# Fitting a minibinder to a helix of a redoxin domain protein

A binder at this site has to cover hydrophobic side chains while accommodating the charged and polar groups right beside them. The target is a redoxin domain-containing protein from an Anaerolineae bacterium. One of its helices presents leucine, valine and tryptophan among glutamate, arginine and glutamine, and nearby strand and loop residues extend the surface. Every structure here is predicted, and every change in binding comes from a computational assessment of those structures, not from measurement.

Target sequence: MAQELAVKWHTFAAPEAEVEAPDFCLTSSTGDTICDRVYRGRAAQVLVFASGDTLAEWTPLLAALSEHAEGFVRQGAVVLALLPAAPEPIRSVGRDLAYHFPILADPGAQVRREYERLLAGDTGTSHLVFVLSAQGTPYAAAINANPADPALYDQVAEWLRLVAVQCPV

Starting binder, 70 residues: SREMKRRAEALAATMGPKDRRTVKNLAAFLAERSDEGLKVSEGARRRILDRARGNPAMRNFLAEWIDRMN

Computed backbone of the complex, before any changes:
């Protein structure tokens, strides 16, 4: 019997919660180099690792993020979307929708694989969302995140509120 | 919920500066969610109690508050 993909939240606790997550520099959909370290010490980070190989597969996630990202920014976070593609294919992503967050190329899903190592074997095949403190330490990850499920965004907002209380900038 | 806020203040008054700040910050989080009629997710509960693991009085109090909310 096939199991439906269900979201699983991985919660980080000490000591792993006290170690900075891997940093990265990636090419954005506009051609700029974006390094996540510039946000450390300044803003909590919501990192969204898209699954899929095509614009059509990414668009539902990016559109849903666009609807929620302003709320995360008001809670003191930045949102970064990482697409498992080389930089050239992602240049078209911004032309169809006005996104208010960086969209980054992660060729071969290399950064995603580094982040998956933090999950202690809790891995999935669909979208992956991390919530990091402003210091870049992990709070939680949503494995097989469903962009159509409003509970995803409610849970991210809860995590960001907890980050803000415990790790003020 | 006013009762839990009063208990949090009384508990904080018995603590050193680091633990006092911790319980006050976590109580503020819980009070805000309670005032909005929201529950605390299982993950957030685990993270909160992990933060308080070195202070059993704090941990037991926060666990009680969360259990009443959920």
């Amino acid at each position: 019997m096939a199991q439906e993909l269900a979201v699983k939240w991985h919660t980080f606790a000490a000591p792993e919660a006290e170690v900075e997550a891997p940093d990265f520099c990636l090419t954005s959909s506009t051609g700029d180099t974006i390094c996540d370290r510039v946000y450390r010490g300044r803003a909590a980070q919501v990192l969204v690792f898209a699954s899929g190989d095509t614009l059509a597969e990414w668009t539902p996630l990016l559109a849903a993020l666009s609807e929620h990202a302003e709320g995360f920014v008001r809670q003191g976070a930045v949102v970064l979307a990482l697409l498992p593609a080389a930089p050239e294919p992602i240049r078209s992503v911004g032309r169809d929708l006005a996104y208010h967050f960086p969209i980054l190329a992660d060729p071969g899903a290399q950064v995603r694989r580094e982040y998956e190592r933090l999950l202690a074997g809790d891995t999935g095949t669909s979208h992956l969302v991390f919530v990091l403190s402003a210091q870049g330490t992990p709070y939680a990850a949503a494995i097989n995140a469903n962009p159509a499920d409003p509970a995803l965004y409610d849970q991210v907002a809860e995590w960001l509120r907890l980050v803000a209380v415990q790790c003020p900038v | 919920s006013r009762e839990m806020k009063r208990r949090a203040e009384a508990l904080a008054a018995t603590m050193g500066p680091k633990d006092r700040r911790t319980v006050k910050n976590l109580a503020a989080f819980l009070a805000e969610r309670s005032d909005e009629g929201l529950k605390v997710s299982e993950g957030a509960r685990r993270r909160i109690l992990d933060r308080a693991r070195g202070n059993p009085a704090m941990r037991n109090f926060l666990a009680e508050w969360i259990d009443r909310m959920n």

Binder helix 2 lies against the target helix, with F29 touching target E158, R161, L162 and V165. Binder E32 and R33 form salt bridges with target R161 and E158, respectively. In the following loop, S41 hydrogen-bonds to target E158, and from helix 3, R47 reaches target Y139 and W159.

Each variant is made from the template, meaning the best design so far. Swaps are carried forward only when their variant becomes the new template.

## Around target L162 and Q166

With L26->N in place, the binder is predicted to underperform the template. Leucine on helix 2 rests against target Q166, whereas asparagine hydrogen-bonds to it. A polar group must give up bonds to water before it can pair at an interface, so the new bond may not repay the lost packing.

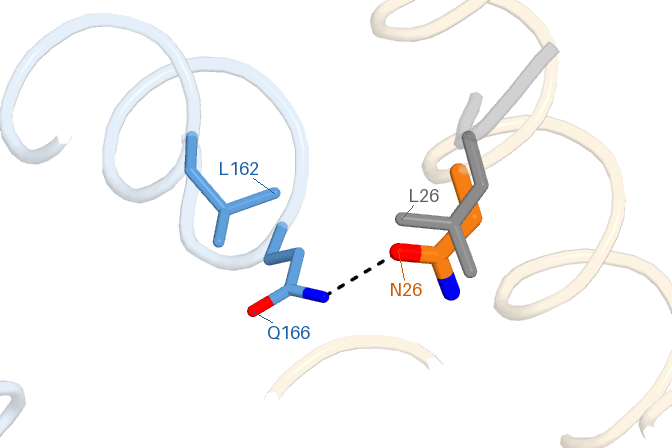
L26->N near target L162 and Q166, with the old side chain gray, the new one orange and target residues blue. Each close-up shows one of several predicted models, with close polar atoms joined by dashes; the text goes by what most predictions agree on, which may be fewer bonds.

The variant combining L26->F and R47->Y seems, in the model, to bind more strongly than the template. F26 keeps the contact with target Q166 and adds L162. On helix 3, tyrosine gives up arginine's hydrogen bonds to the backbone of target F12 and P138, and its contact with L162. It still meets target Y139 and W159, adds T11 and A14, and hydrogen-bonds to Q166. Elsewhere, binder E32 stops packing against target R161. Broader aromatic packing may explain the gain, but this variant cannot divide the credit. Both swaps enter the template.

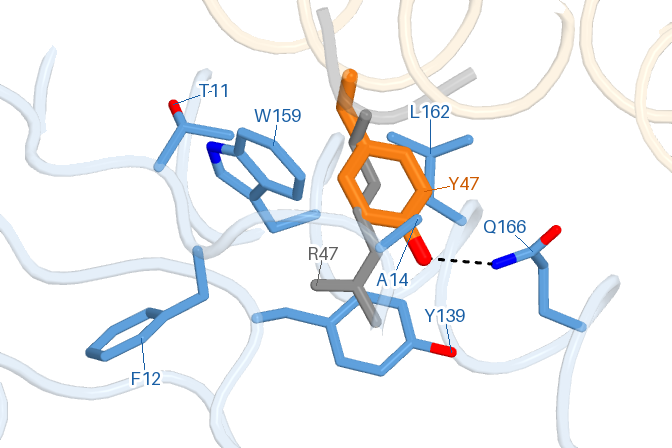
R47->Y among target T11, F12, A14, Y139, W159, L162 and Q166.

## Helix 2 and the loop beside target E158

When F29->W is introduced into the template, predicted binding declines sharply. Phenylalanine lies among target E158, R161, L162 and V165, but with tryptophan the model cannot place the binder reliably. The larger ring may not fit, although there are no dependable contacts to confirm this.

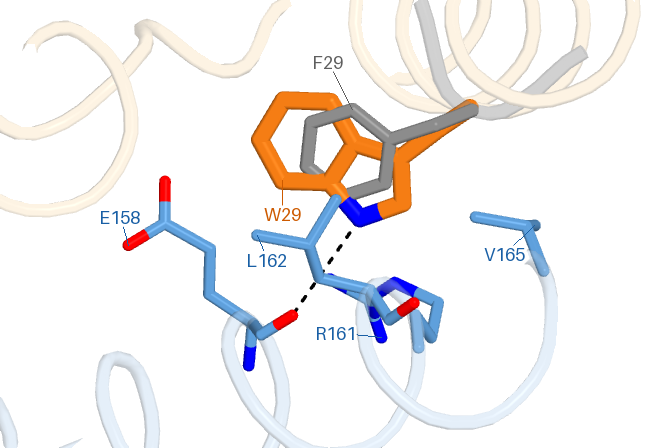
F29->W with target E158, R161, L162 and V165.

With V40->K in place, the binder is expected to fall far short of the template. This loop valine only grazes target E158, and a lysine could in principle pair with that acid. Yet no trustworthy binding arrangement emerges, so the contacts leave the loss unexplained.

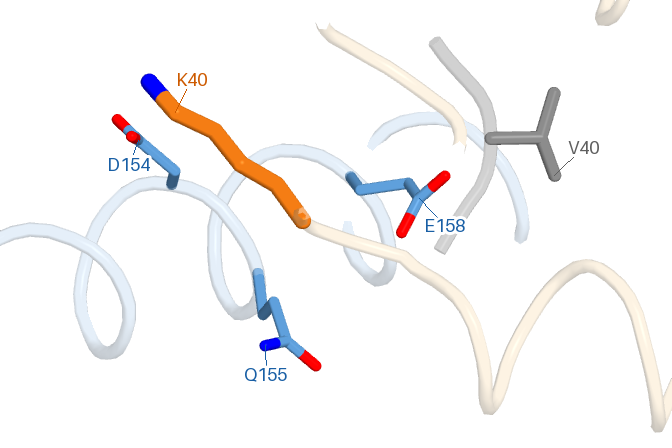
V40->K, with the variant laid onto the earlier design's pose, near target D154, Q155 and E158.

The S41->V variant is predicted to bind much less strongly than the template. Serine touches target Q155 and hydrogen-bonds to E158 through both its backbone and its side chain. Valine has no hydroxyl and makes no lasting contact. The binder shifts: its E36 meets target A151, D154 and Q155, while its F29, R33 and A44 all lose their packing against target E158. The serine probably helps hold both helices in position.

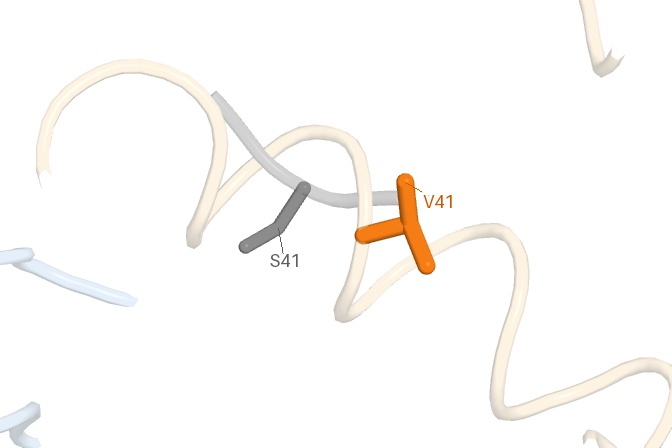
S41->V, with the old binder laid onto the new pose.

When F29->L and V40->H are introduced together, computed binding drops steeply. The swaps remove the ring lying on the target helix and replace the valine near target E158, and the binder's placement becomes uncertain. Either swap, or both, could be responsible.

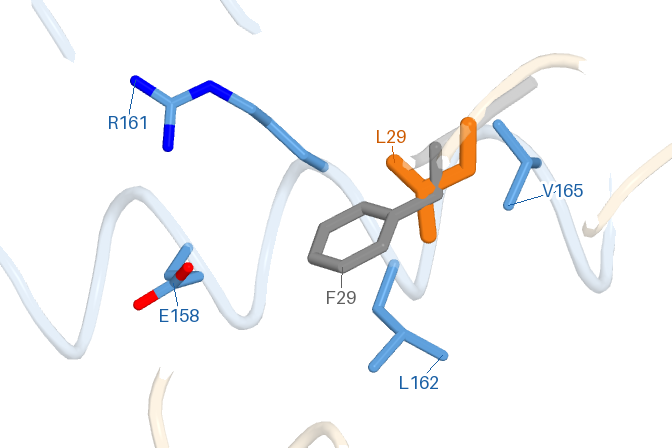
F29->L with target E158, R161, L162 and V165.

## The surface from target Y139 to Q166

With Y47->I in place, the modelled binder appears to underperform the template by a wide margin. Isoleucine keeps tyrosine's contacts with target T11 and Y139 but loses A14, W159 and the hydrogen bond to Q166. New contacts from binder S41 to target Q155 and from binder D50 to target A13 do not compensate. A short, branched side chain probably cannot span this surface.

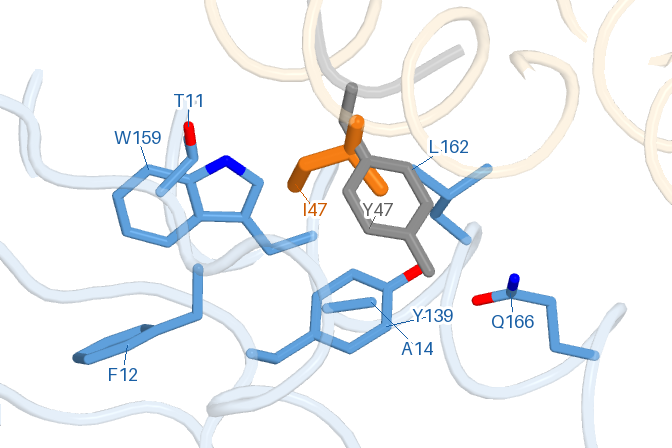
Y47->I among target T11, F12, A14, Y139, W159, L162 and Q166.

The variant carrying F29->L and Y47->F seems, by prediction, to bind less strongly than the template. L29 retains target R161 and L162 but loses E158 and V165. F47 lies against target Y139, W159, L162 and Q166, with no hydroxyl for a hydrogen bond. Binder R51 now bonds to target Q166, and binder F26 trades target L162 for V165. Reduced coverage at 29 and the missing hydroxyl at 47 are both plausible costs.

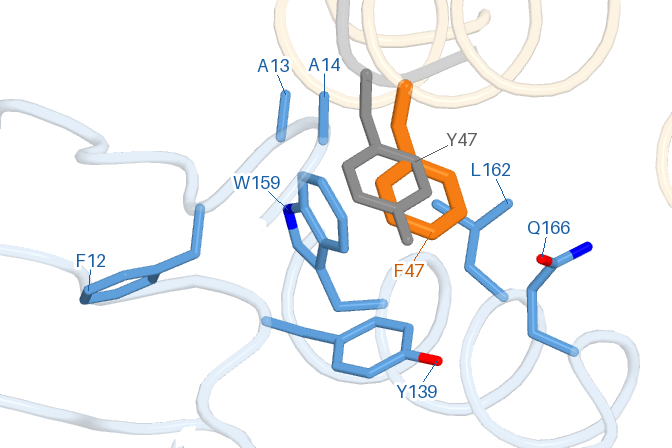
Y47->F among target F12, A13, A14, Y139, W159, L162 and Q166.

When F26->E and R51->Y are introduced, predicted binding declines greatly. E26 touches and hydrogen-bonds to target Q166 but loses L162. On helix 3, Y51 keeps arginine's contact with target A14 and adds Q166, while binder Y47 gains packing against target F12, L162 and Q166. The swaps are not separated here, but the result echoes L26->N and suggests that position 26 prefers a hydrophobic side chain.

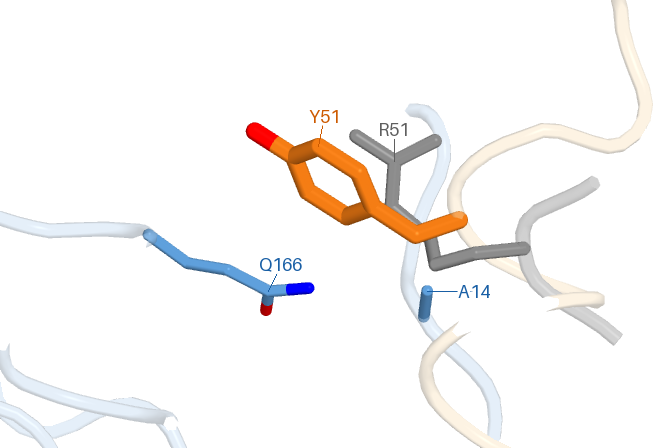
R51->Y beside target A14 and Q166.

## Facing target E158 and R161

With A44->N in place, the binder is computed to trail far behind the template. Alanine on helix 3 touches only target E158. Asparagine adds a hydrogen bond to it and reaches target W159 and L162, and binder Y47 also gains target L162. Extra contacts can thus accompany a loss, perhaps because the amide is partly buried against nonpolar groups that cannot replace its bonds to water.

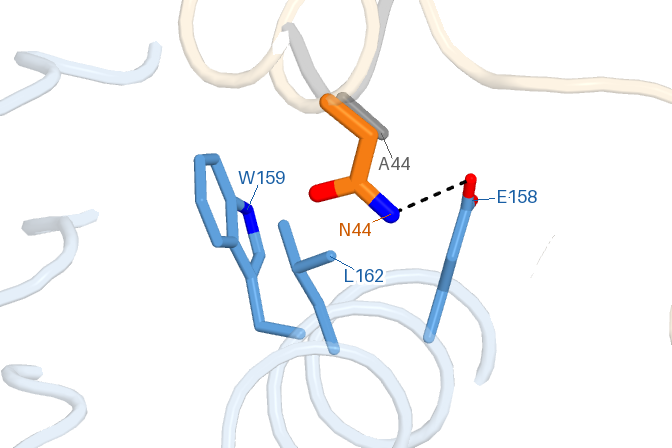
A44->N with target E158, W159 and L162.

The E32->V variant is expected to bind less strongly than the template. Both side chains only brush target R161, so the contacts offer little explanation. Removing a negative charge near that arginine may matter, since the two residues form a salt bridge in the starting design.

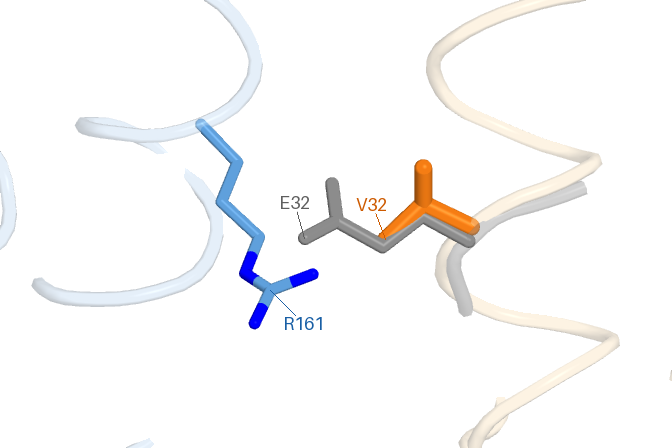
E32->V beside target R161.

## Helix 3 and the target's N-terminal stretch

When R46->Q is introduced into the template, predicted binding improves. Arginine skims target W9 and T11, and glutamine has no persistent target contact, so no new interaction accounts for the gain. One possibility is that a long, charged side chain at the rim costs more than it contributes. Q46 joins F26 and Y47 in the template.

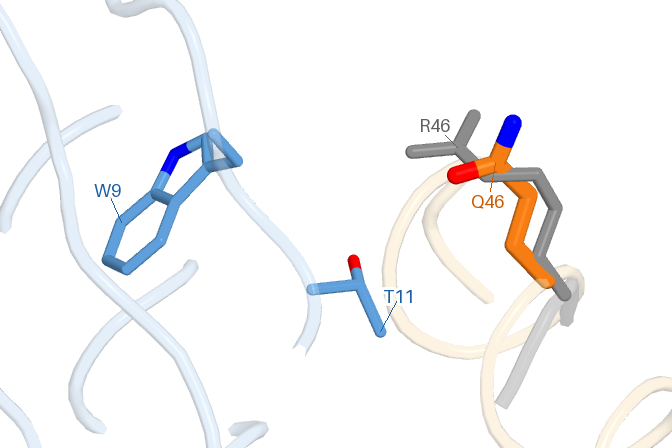
R46->Q near target W9 and T11.

With Y47->R in place, the binder appears to match the template in predicted binding. Both residues cover target Y139, W159 and L162. Arginine gives up target T11 and the bond to Q166, but restores hydrogen bonds to the backbone of target F12 and P138. Either long side chain with a polar tip seems to serve. This hints that L26->F drives the earlier paired gain, though the background now includes Q46. The template keeps Y47.

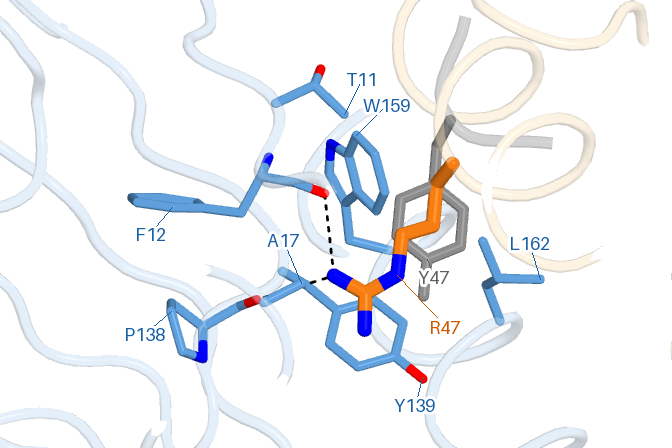
Y47->R among target T11, F12, A17, P138, Y139, W159 and L162.

In the model, the R51->F variant seems to bind about as strongly as the template. Phenylalanine settles against target A14 and Q166, which arginine only just reaches, but binder Y47 loses its hydrogen bond to target Q166. The two effects may cancel, and R51 stays.

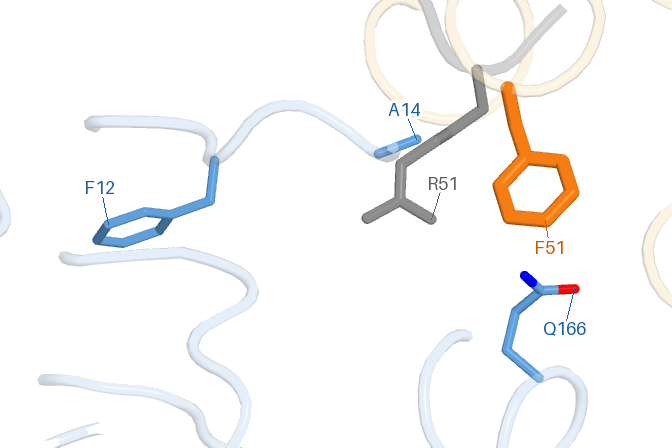
R51->F with target F12, A14 and Q166.

## The target helix and its surroundings

When F29->Y is introduced, computed binding falls sharply. Tyrosine retains target R161, L162 and V165, but replaces packing against E158 with a hydrogen bond. The added hydroxyl may be costly to bury or may nudge the ring out of place. Together with the tryptophan and leucine variants, this suggests a position sensitive to both shape and polarity.

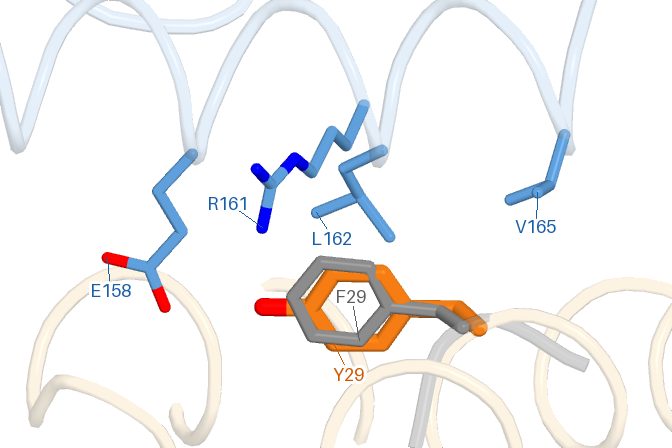
F29->Y with target E158, R161, L162 and V165.

With T14->S and R51->Q in place, the binder is predicted to match the template. Binder position 14, on helix 1, makes no consistent target contact with either residue. At 51, glancing contacts with target A14 and Q166 give way to equally faint ones with F12, A13 and A14. Both positions look peripheral, and neither swap is kept.

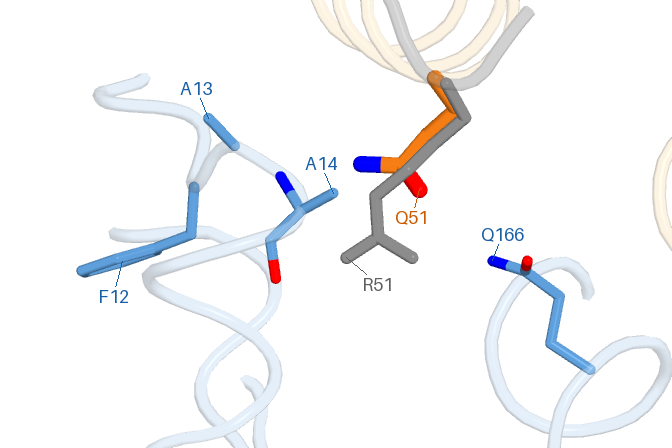
R51->Q near target F12, A13, A14 and Q166.

The A44->V variant is predicted to bind more strongly than the template. Valine keeps alanine's contact with target E158 and adds W159, although binder F29 loses target V165 and binder I48 loses target L162. Asparagine is similar in size and also reaches that tryptophan, so the difference probably lies in valine's nonpolar surface. V44 is carried forward.

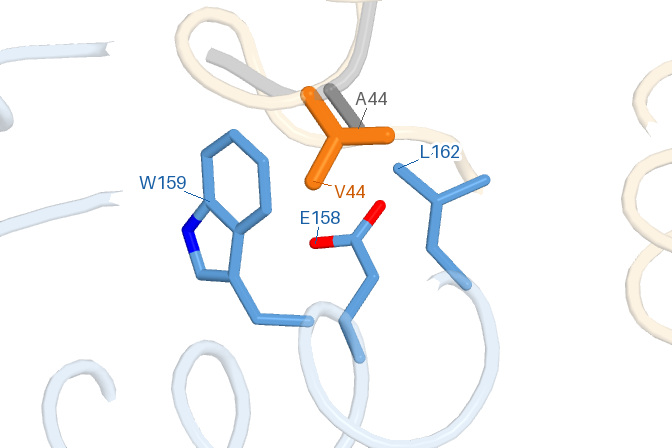
A44->V with target E158, W159 and L162.

## The interface as a whole

The best design overall combines L26->F, A44->V, R46->Q and R47->Y. Its interface is modelled with confidence, and its predicted binding is far better than that of the starting design.

Final sequence: SREMKRRAEALAATMGPKDRRTVKNFAAFLAERSDEGLKVSEGVRQYILDRARGNPAMRNFLAEWIDRMN

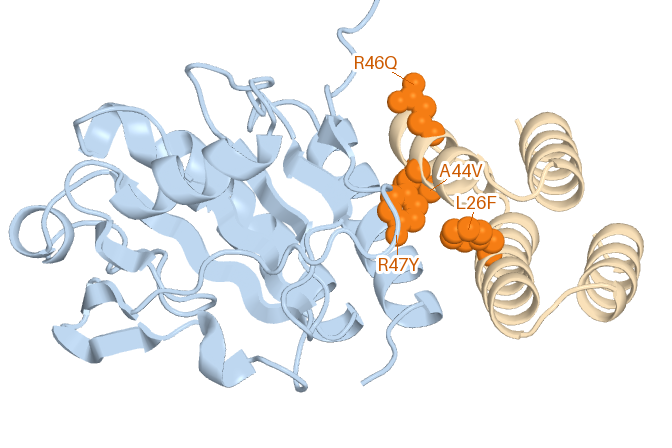
The final complex, with the target pale blue, the binder pale orange and the side chains that differ from the start as orange spheres.

The predictions favor a binder that lays well-fitted nonpolar side chains along the target helix: phenylalanine at 26 against target L162 and Q166, phenylalanine at 29 among target E158, R161 and L162, and valine at 44 against target E158 and W159. At 47 they favor tyrosine or arginine, which span target Y139, W159 and L162 and also make hydrogen bonds.

Around that core, they favor keeping binder S41 and R33 paired with target E158, and binder E32 with target R161. Valine is the best residue tried at 40, glutamine is preferred to arginine at 46, and position 51 tolerates several chemistries.

They argue against polar residues at 26 and 44, a larger or hydroxylated ring at 29, a short branched residue at 47, and disturbing the loop at 40 and 41. On this target, a new hydrogen bond at a nonpolar binder position is predicted to be a poor trade for well-fitted packing.